Scientist: What stands out at this site on RadB, the archaeal DNA repair and recombination protein, is a loop valine whose side chain and backbone both meet our nanobody. These are the starting sequences.

Target: MRIPLGCRSLDELLGGGFESGAITELFGEGGSGKTNICLQLARNVAREGLKVIYIDTEGVSLERLEQMCSEGGDFEDVLKRILFFEPYSLKEQERSVERAIKITEAEVGVGLVVLDSATVFYRMSLGRGRDERERHILAKMTLELLKLARQRDIPVVITTQVYSHRDGADVMPIGGHSLSHNAKTIIKLEKAGEKGLRRAILVKHRSRPSDLSALFLLTQRGVEDLPQGSEEGE

Nanobody: EVQLVESGGGLVQAGGSLGLSCSASGLGLSIKVAGWYRQAPGKQREFVARIISSGRTNYADTVKGRFTISRDNAKNTVYLQMNSLKPEDTAVYYCSSTFDNDEQYWGQGTLVTVSS

In silico complex, binder last:
């Protein structure tokens, strides 16, 4: 089962949407659209009458979520169904993941778990002689989330921060192979020129070729397709 | 006051089939999400299946292809058809549903025993 985002180009890139029973990883630099995609997916799941658990290390804007709900007039109903955790440390993030698992196991109505971002507190600890231990902590959390996704047959979405030695030239997800190993789908997000235009690149997918890509817009209403007649013919 | 009542539990031989039902009363509200959990002796309660108002279903890996959840909105009833039963399916089965008020309710459970 796949849960559509409601942006046709991204849904087609994903083979119909976000896969239940699996982890999807989104990575990219700040402003690339990771949080916007997570919020729009959360809104869509909430509109189905399901609950969303959103572990937020990024400082998500409720005003942005409200904008995404404006045409439906349902912001309050959507917001009621999203349980936010706001950890301020790696330890609090671990507790939030443990609580997300317990809630999801107990509540029949949970339809999505989001960890946005998995790596912010890991990045703060890099180079202090603890990298291997904290890498194990990240791997453990990701494995627990994969088990939850499979046991409940729901999507789990994680976002990761990137590290680059050259500005924009080579962008890699932080956390290395530990996080990426457990994701069945990995998408790289990047800015694609003009204001609001973004590119999604399929880096890993269980059943689709790598390096397929899609363009999309970040608009006031959320994550949208390009207007008709402005798509590239490639 | 919502009441969820399970029925259909009992003893069945391995390879057999059993149908469970869960009737809801007391609210006049629509079921948003209906599901089944189970708990084997000495184990944690685990998710089995759910169905949402649109008809979309989700199943635990351990029951996919053998169990089918369905609903009858006119009777306000949720069903779990269990086929190809294994001794590992022995558990108390609980109905759980969330209604338009976003509150989750539980039944008292029905015992299913699968003999080898």

Colleague: That is target V108, numbering sequentially along each chain rather than by an antibody scheme. The binder's V33, Y37, R50 and Q104 surround it. To the sides, binder R56, K64 and D102 form salt bridges with target E48, D153 and R81, respectively. All structures and binding effects here are computed and would need experiments to confirm them.

Scientist: The first candidate is R50->K + N58->S, both in the binder's CDR2. How does it fare?

Colleague: The modelled interaction gets far weaker. In the baseline, R50 hydrogen-bonds to the backbone of target V108 and V110, and N58 to that of target D153. Lysine has fewer donors and serine less reach, but the candidate has no reliable placement, so either could be responsible.

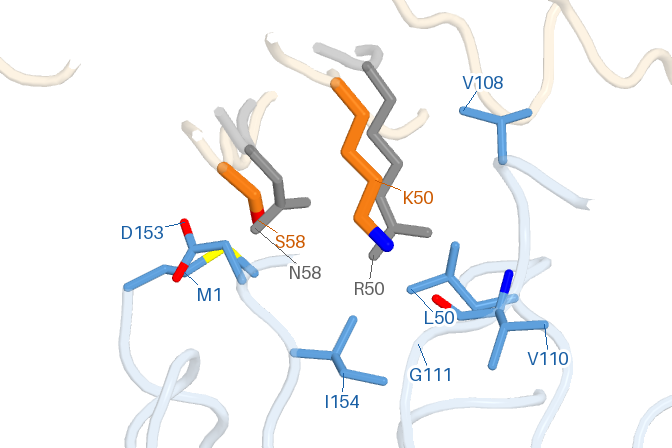
R50->K + N58->S near target V108, V110 and D153, with old side chains gray, new ones orange and target residues blue. The close-ups each come from a single predicted structure, whose polar contacts are dashed; a bond that most other predictions lack is treated as absent in the text.

Scientist: What about R50->K + S97->R?

Colleague: It also underperforms badly in silico, without a dependable pose. Binder S97, in CDR3, only grazes target V108, and arginine might crowd that spot. The shared lysine is a suspect too, though it isn't isolated.

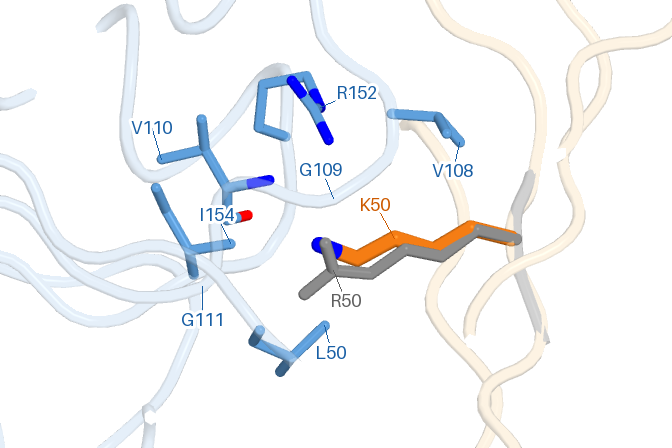
R50->K overlaid on the baseline pose, near target L50, V108 and V110.

Scientist: And N58->E + Q104->L?

Colleague: The predicted effect is strongly negative. Binder Q104, in CDR3, hydrogen-bonds to the backbone of target A106 and V108, which a leucine side chain cannot do. Glutamate at 58 would bring negative charge toward target D153. Both explanations are inferences, since the pose is uncertain.

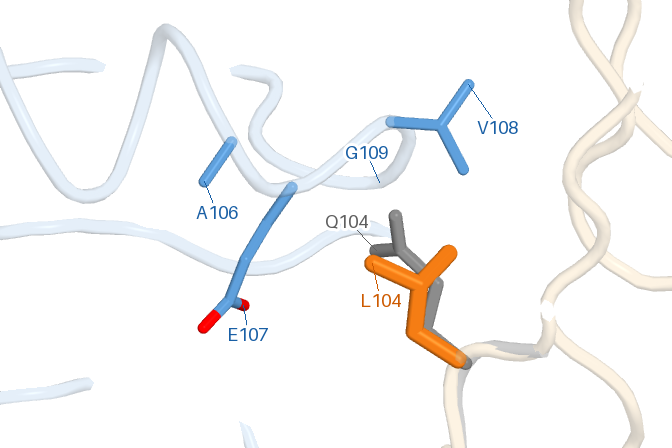
Q104->L overlaid on the baseline pose, beside target A106, E107 and V108.

Scientist: How does V33->G + D102->I do?

Colleague: The modelled interface deteriorates sharply, leaving no trustworthy arrangement. Glycine removes the CDR1 side chain resting against target V108 and G109, while isoleucine removes the CDR3 charge that pairs with target R81. Their shares can't be separated.

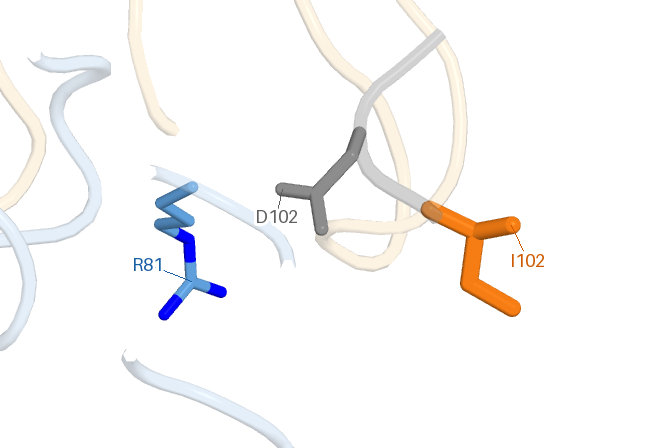
D102->I overlaid on the baseline pose, beside target R81.

Scientist: Next is S97->L + D102->F, both in CDR3.

Colleague: That is predicted to impair binding severely. Small polar side chains become bulky hydrophobic ones, near target V108 and in place of the salt bridge to target R81. Poor fit is plausible, but the placement is too doubtful to show it.

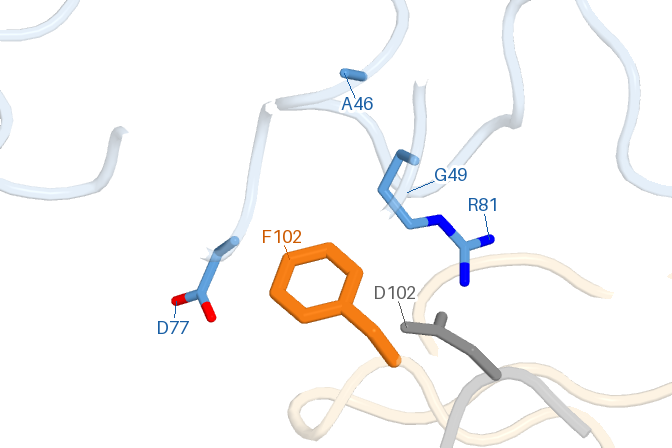
D102->F with target G49, D77 and R81.

Scientist: What happens with I52->L + S96->E?

Colleague: The modelled interaction gets much weaker, again with no clear pose. Binder I52, in CDR2, lies against target E48 and L50, and leucine branches differently. Binder S96 brushes target V108, where a glutamate might be awkward to bury.

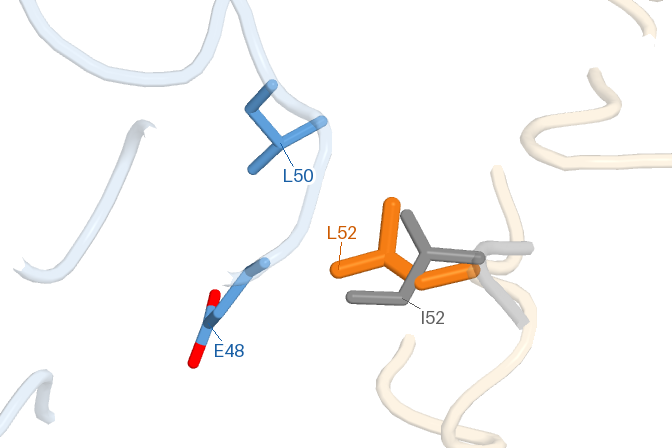
I52->L beside target E48 and L50.

Scientist: And T98->Y + D102->A in CDR3?

Colleague: It underperforms by a wide margin in silico. The tyrosine reaches target G109, where threonine only skimmed target V108, and the alanine touches target K80 instead of pairing with R81. Binder R50 also loses its packing with target L50, and binder N58 with target D153. The new contacts apparently don't compensate.

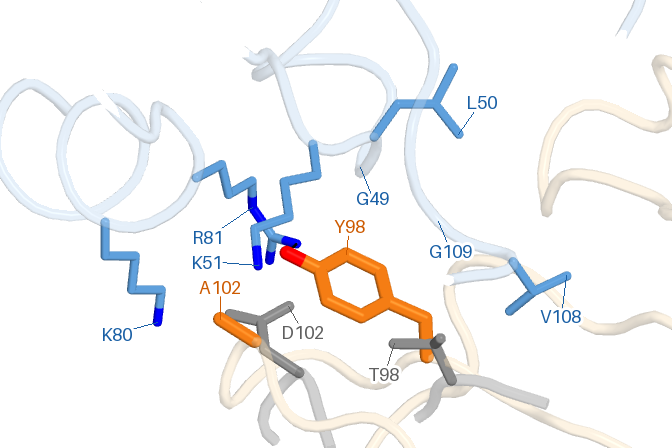
T98->Y + D102->A with target K80, R81, V108 and G109.

Scientist: What does R56->S + T57->A do in CDR2?

Colleague: The predicted effect is negative. Binder R56 lies along target M1 and forms a salt bridge with target E48, whereas serine hardly reaches M1 and has no charge. Position 57 makes only glancing contact either way, so losing the arginine is the likelier cause.

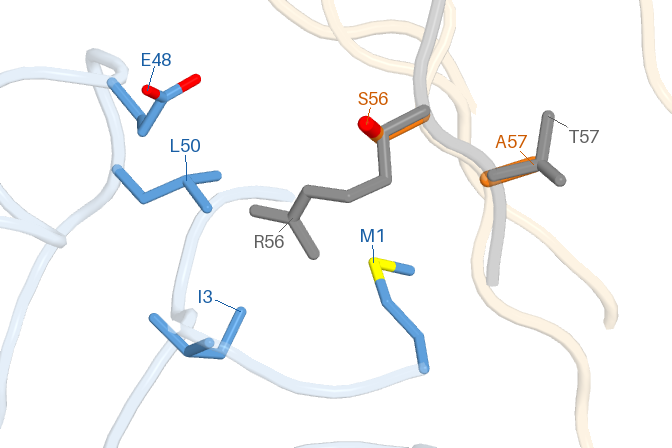
R56->S + T57->A near target M1 and E48.

Scientist: How about R56->H + N58->Q?

Colleague: The modelled interface deteriorates greatly, and the binder's position becomes uncertain. Histidine is shorter than arginine and mostly neutral, making it a poor partner for target E48. Glutamine keeps the amide of N58, but may overshoot the backbone of target D153.

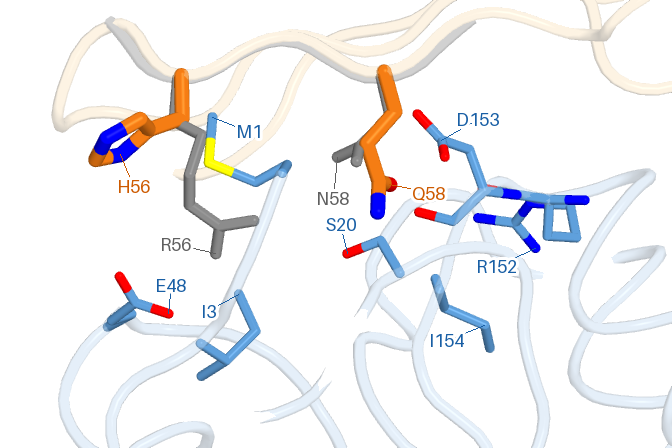
R56->H + N58->Q overlaid on the baseline pose, near target M1, E48 and D153.

Scientist: And R50->L + Q104->S?

Colleague: This pair is predicted to impair binding heavily, with no credible pose. Both original side chains hydrogen-bond to the backbone of the target's V108 loop. Leucine cannot do that, and serine is probably too short.

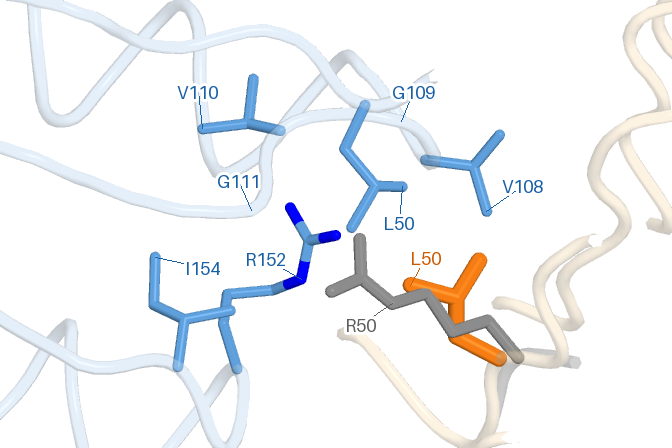
R50->L overlaid on the baseline pose, near target L50, V108 and V110.

Scientist: What comes of S97->E + D102->V?

Colleague: The modelled interaction is essentially unchanged, so the starting design remains the baseline. Binder E97 makes no lasting target contact. Binder V102 gives up the salt bridge but nestles against target K51, K80 and R81, presumably along their hydrocarbon stems. The backbone of binder D100 gains a hydrogen bond to target R81, while binder R50 loses touch with target L50. So that salt bridge looks replaceable, at least in this pairing.

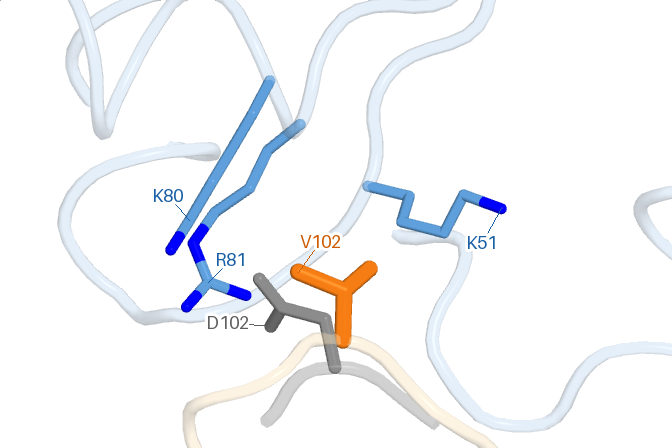
D102->V beside target K51, K80 and R81.

Scientist: Now R50->K + S96->A?

Colleague: It underperforms in silico. Lysine still touches target V108 and bonds to the backbone of target V110, but loses the hydrogen bond to V108 and the packing with target L50. Alanine at 96 grazes target V108 just as serine does. This suggests that arginine's broad, forked tip matters beyond its charge.

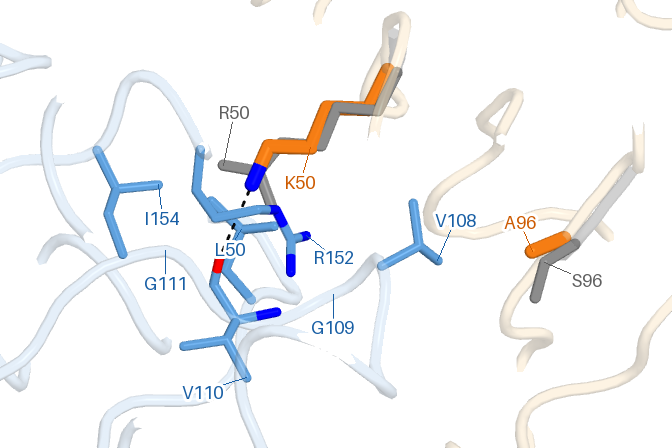
R50->K + S96->A near target L50, V108 and V110.

Scientist: What about V33->I + T57->R?

Colleague: The modelled interface improves, and this becomes the baseline. Binder I33 keeps contact with target V108, though not G109 in this model, and binder R57 only brushes target D153. Framework D61 gains packing and a backbone hydrogen bond with target R150, while binder R50 loses contact with target L50. A larger hydrophobic residue may suit the valine, and a positive one the aspartate, but the contacts don't establish which helps.

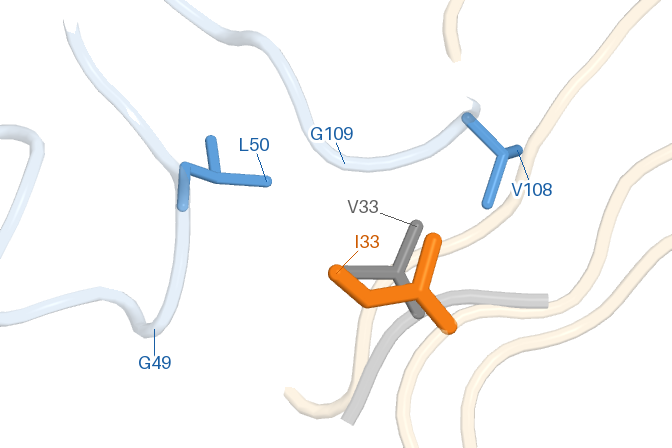
V33->I with target L50, V108 and G109.

Scientist: On that baseline, how does T98->V + F99->L fare?

Colleague: It outperforms in silico, so both CDR3 substitutions carry forward. Position 98 still only skims target V108, and neither residue at 99 holds a target contact. Framework Y37 gains a hydrogen bond to the backbone of target E105. CDR3 may settle differently, but its own contacts don't explain the gain.

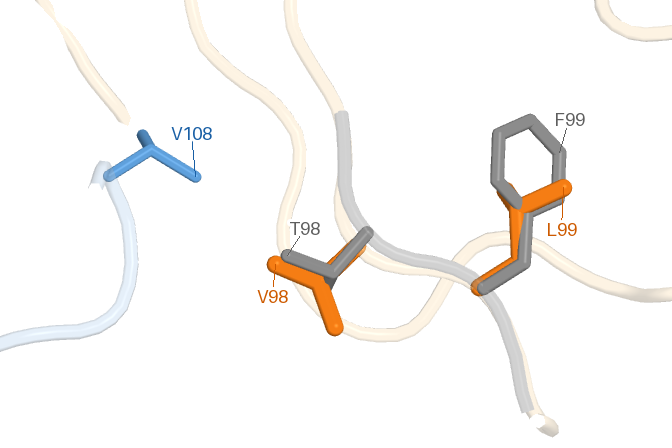
T98->V + F99->L near target V108.

Scientist: And L29->F + Q104->N?

Colleague: The modelled interaction gets weaker. Position 29, in CDR1, has no stable target contact with either side chain. The shorter asparagine keeps the hydrogen bond to target V108, but loses the one to A106 and the packing with E107 and V108. Binder S96 moves against target V108, yet binder Y37 loses its bond to target E105 and binder D61 its packing with target R150. Reduced reach at 104 is the likelier cause.

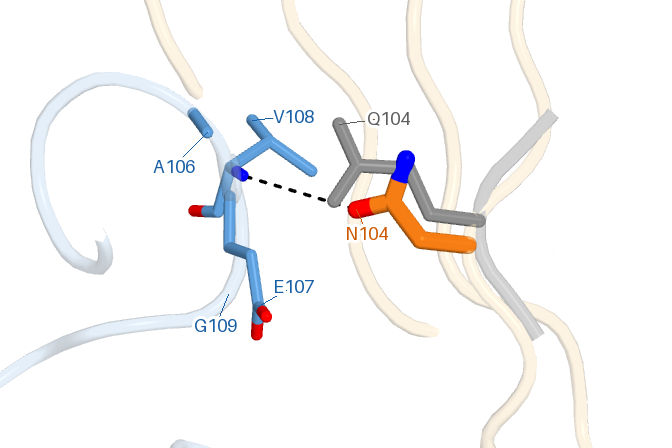
Q104->N beside target A106, E107 and V108.

Scientist: Which design comes out best overall?

Colleague: The one with V33->I + T57->R + T98->V + F99->L. It is predicted to bind far better than the start, with a confidently modelled interface. In the final model, binder I33 contacts target L50, V108 and G109, binder D61 forms a salt bridge with target R150, and binder D102 pairs with target K80 and R81.

Final sequence: EVQLVESGGGLVQAGGSLGLSCSASGLGLSIKIAGWYRQAPGKQREFVARIISSGRRNYADTVKGRFTISRDNAKNTVYLQMNSLKPEDTAVYYCSSVLDNDEQYWGQGTLVTVSS

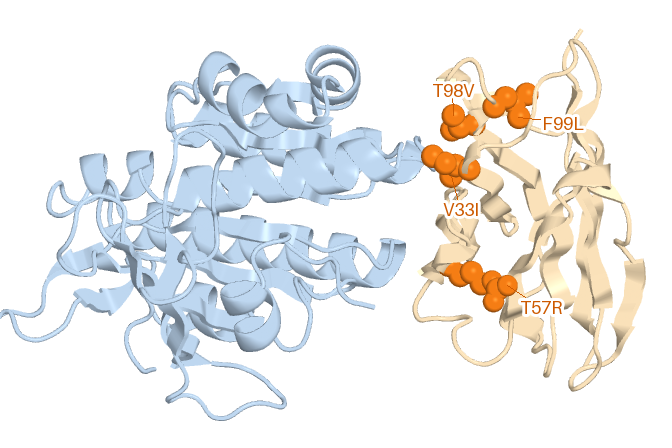
The whole final complex, with the target pale blue, the binder pale orange and side chains that differ from the start as orange spheres.

Scientist: So what does this target want from a binder?

Colleague: The predictions favor hydrophobic cover for target V108 and L50, from isoleucines at binder 33 and 52, together with long hydrogen-bond donors for the V108 loop's backbone, from binder R50, Q104 and Y37. Around that core, they favor binder R56 facing target E48, binder N58 and K64 at target D153, and binder D61 at target R150. Binder 102 can offer target K80 and R81 an aspartate or, alongside E97, a valine.

They disfavor shortening binder 50, 56 or 104, even with similar chemistry, and every candidate that changes N58 or strips the side chain at 33 does poorly. Large aromatics at 98 or 102 also look risky. Since the substitutions all come in pairs, each single-position preference remains an inference.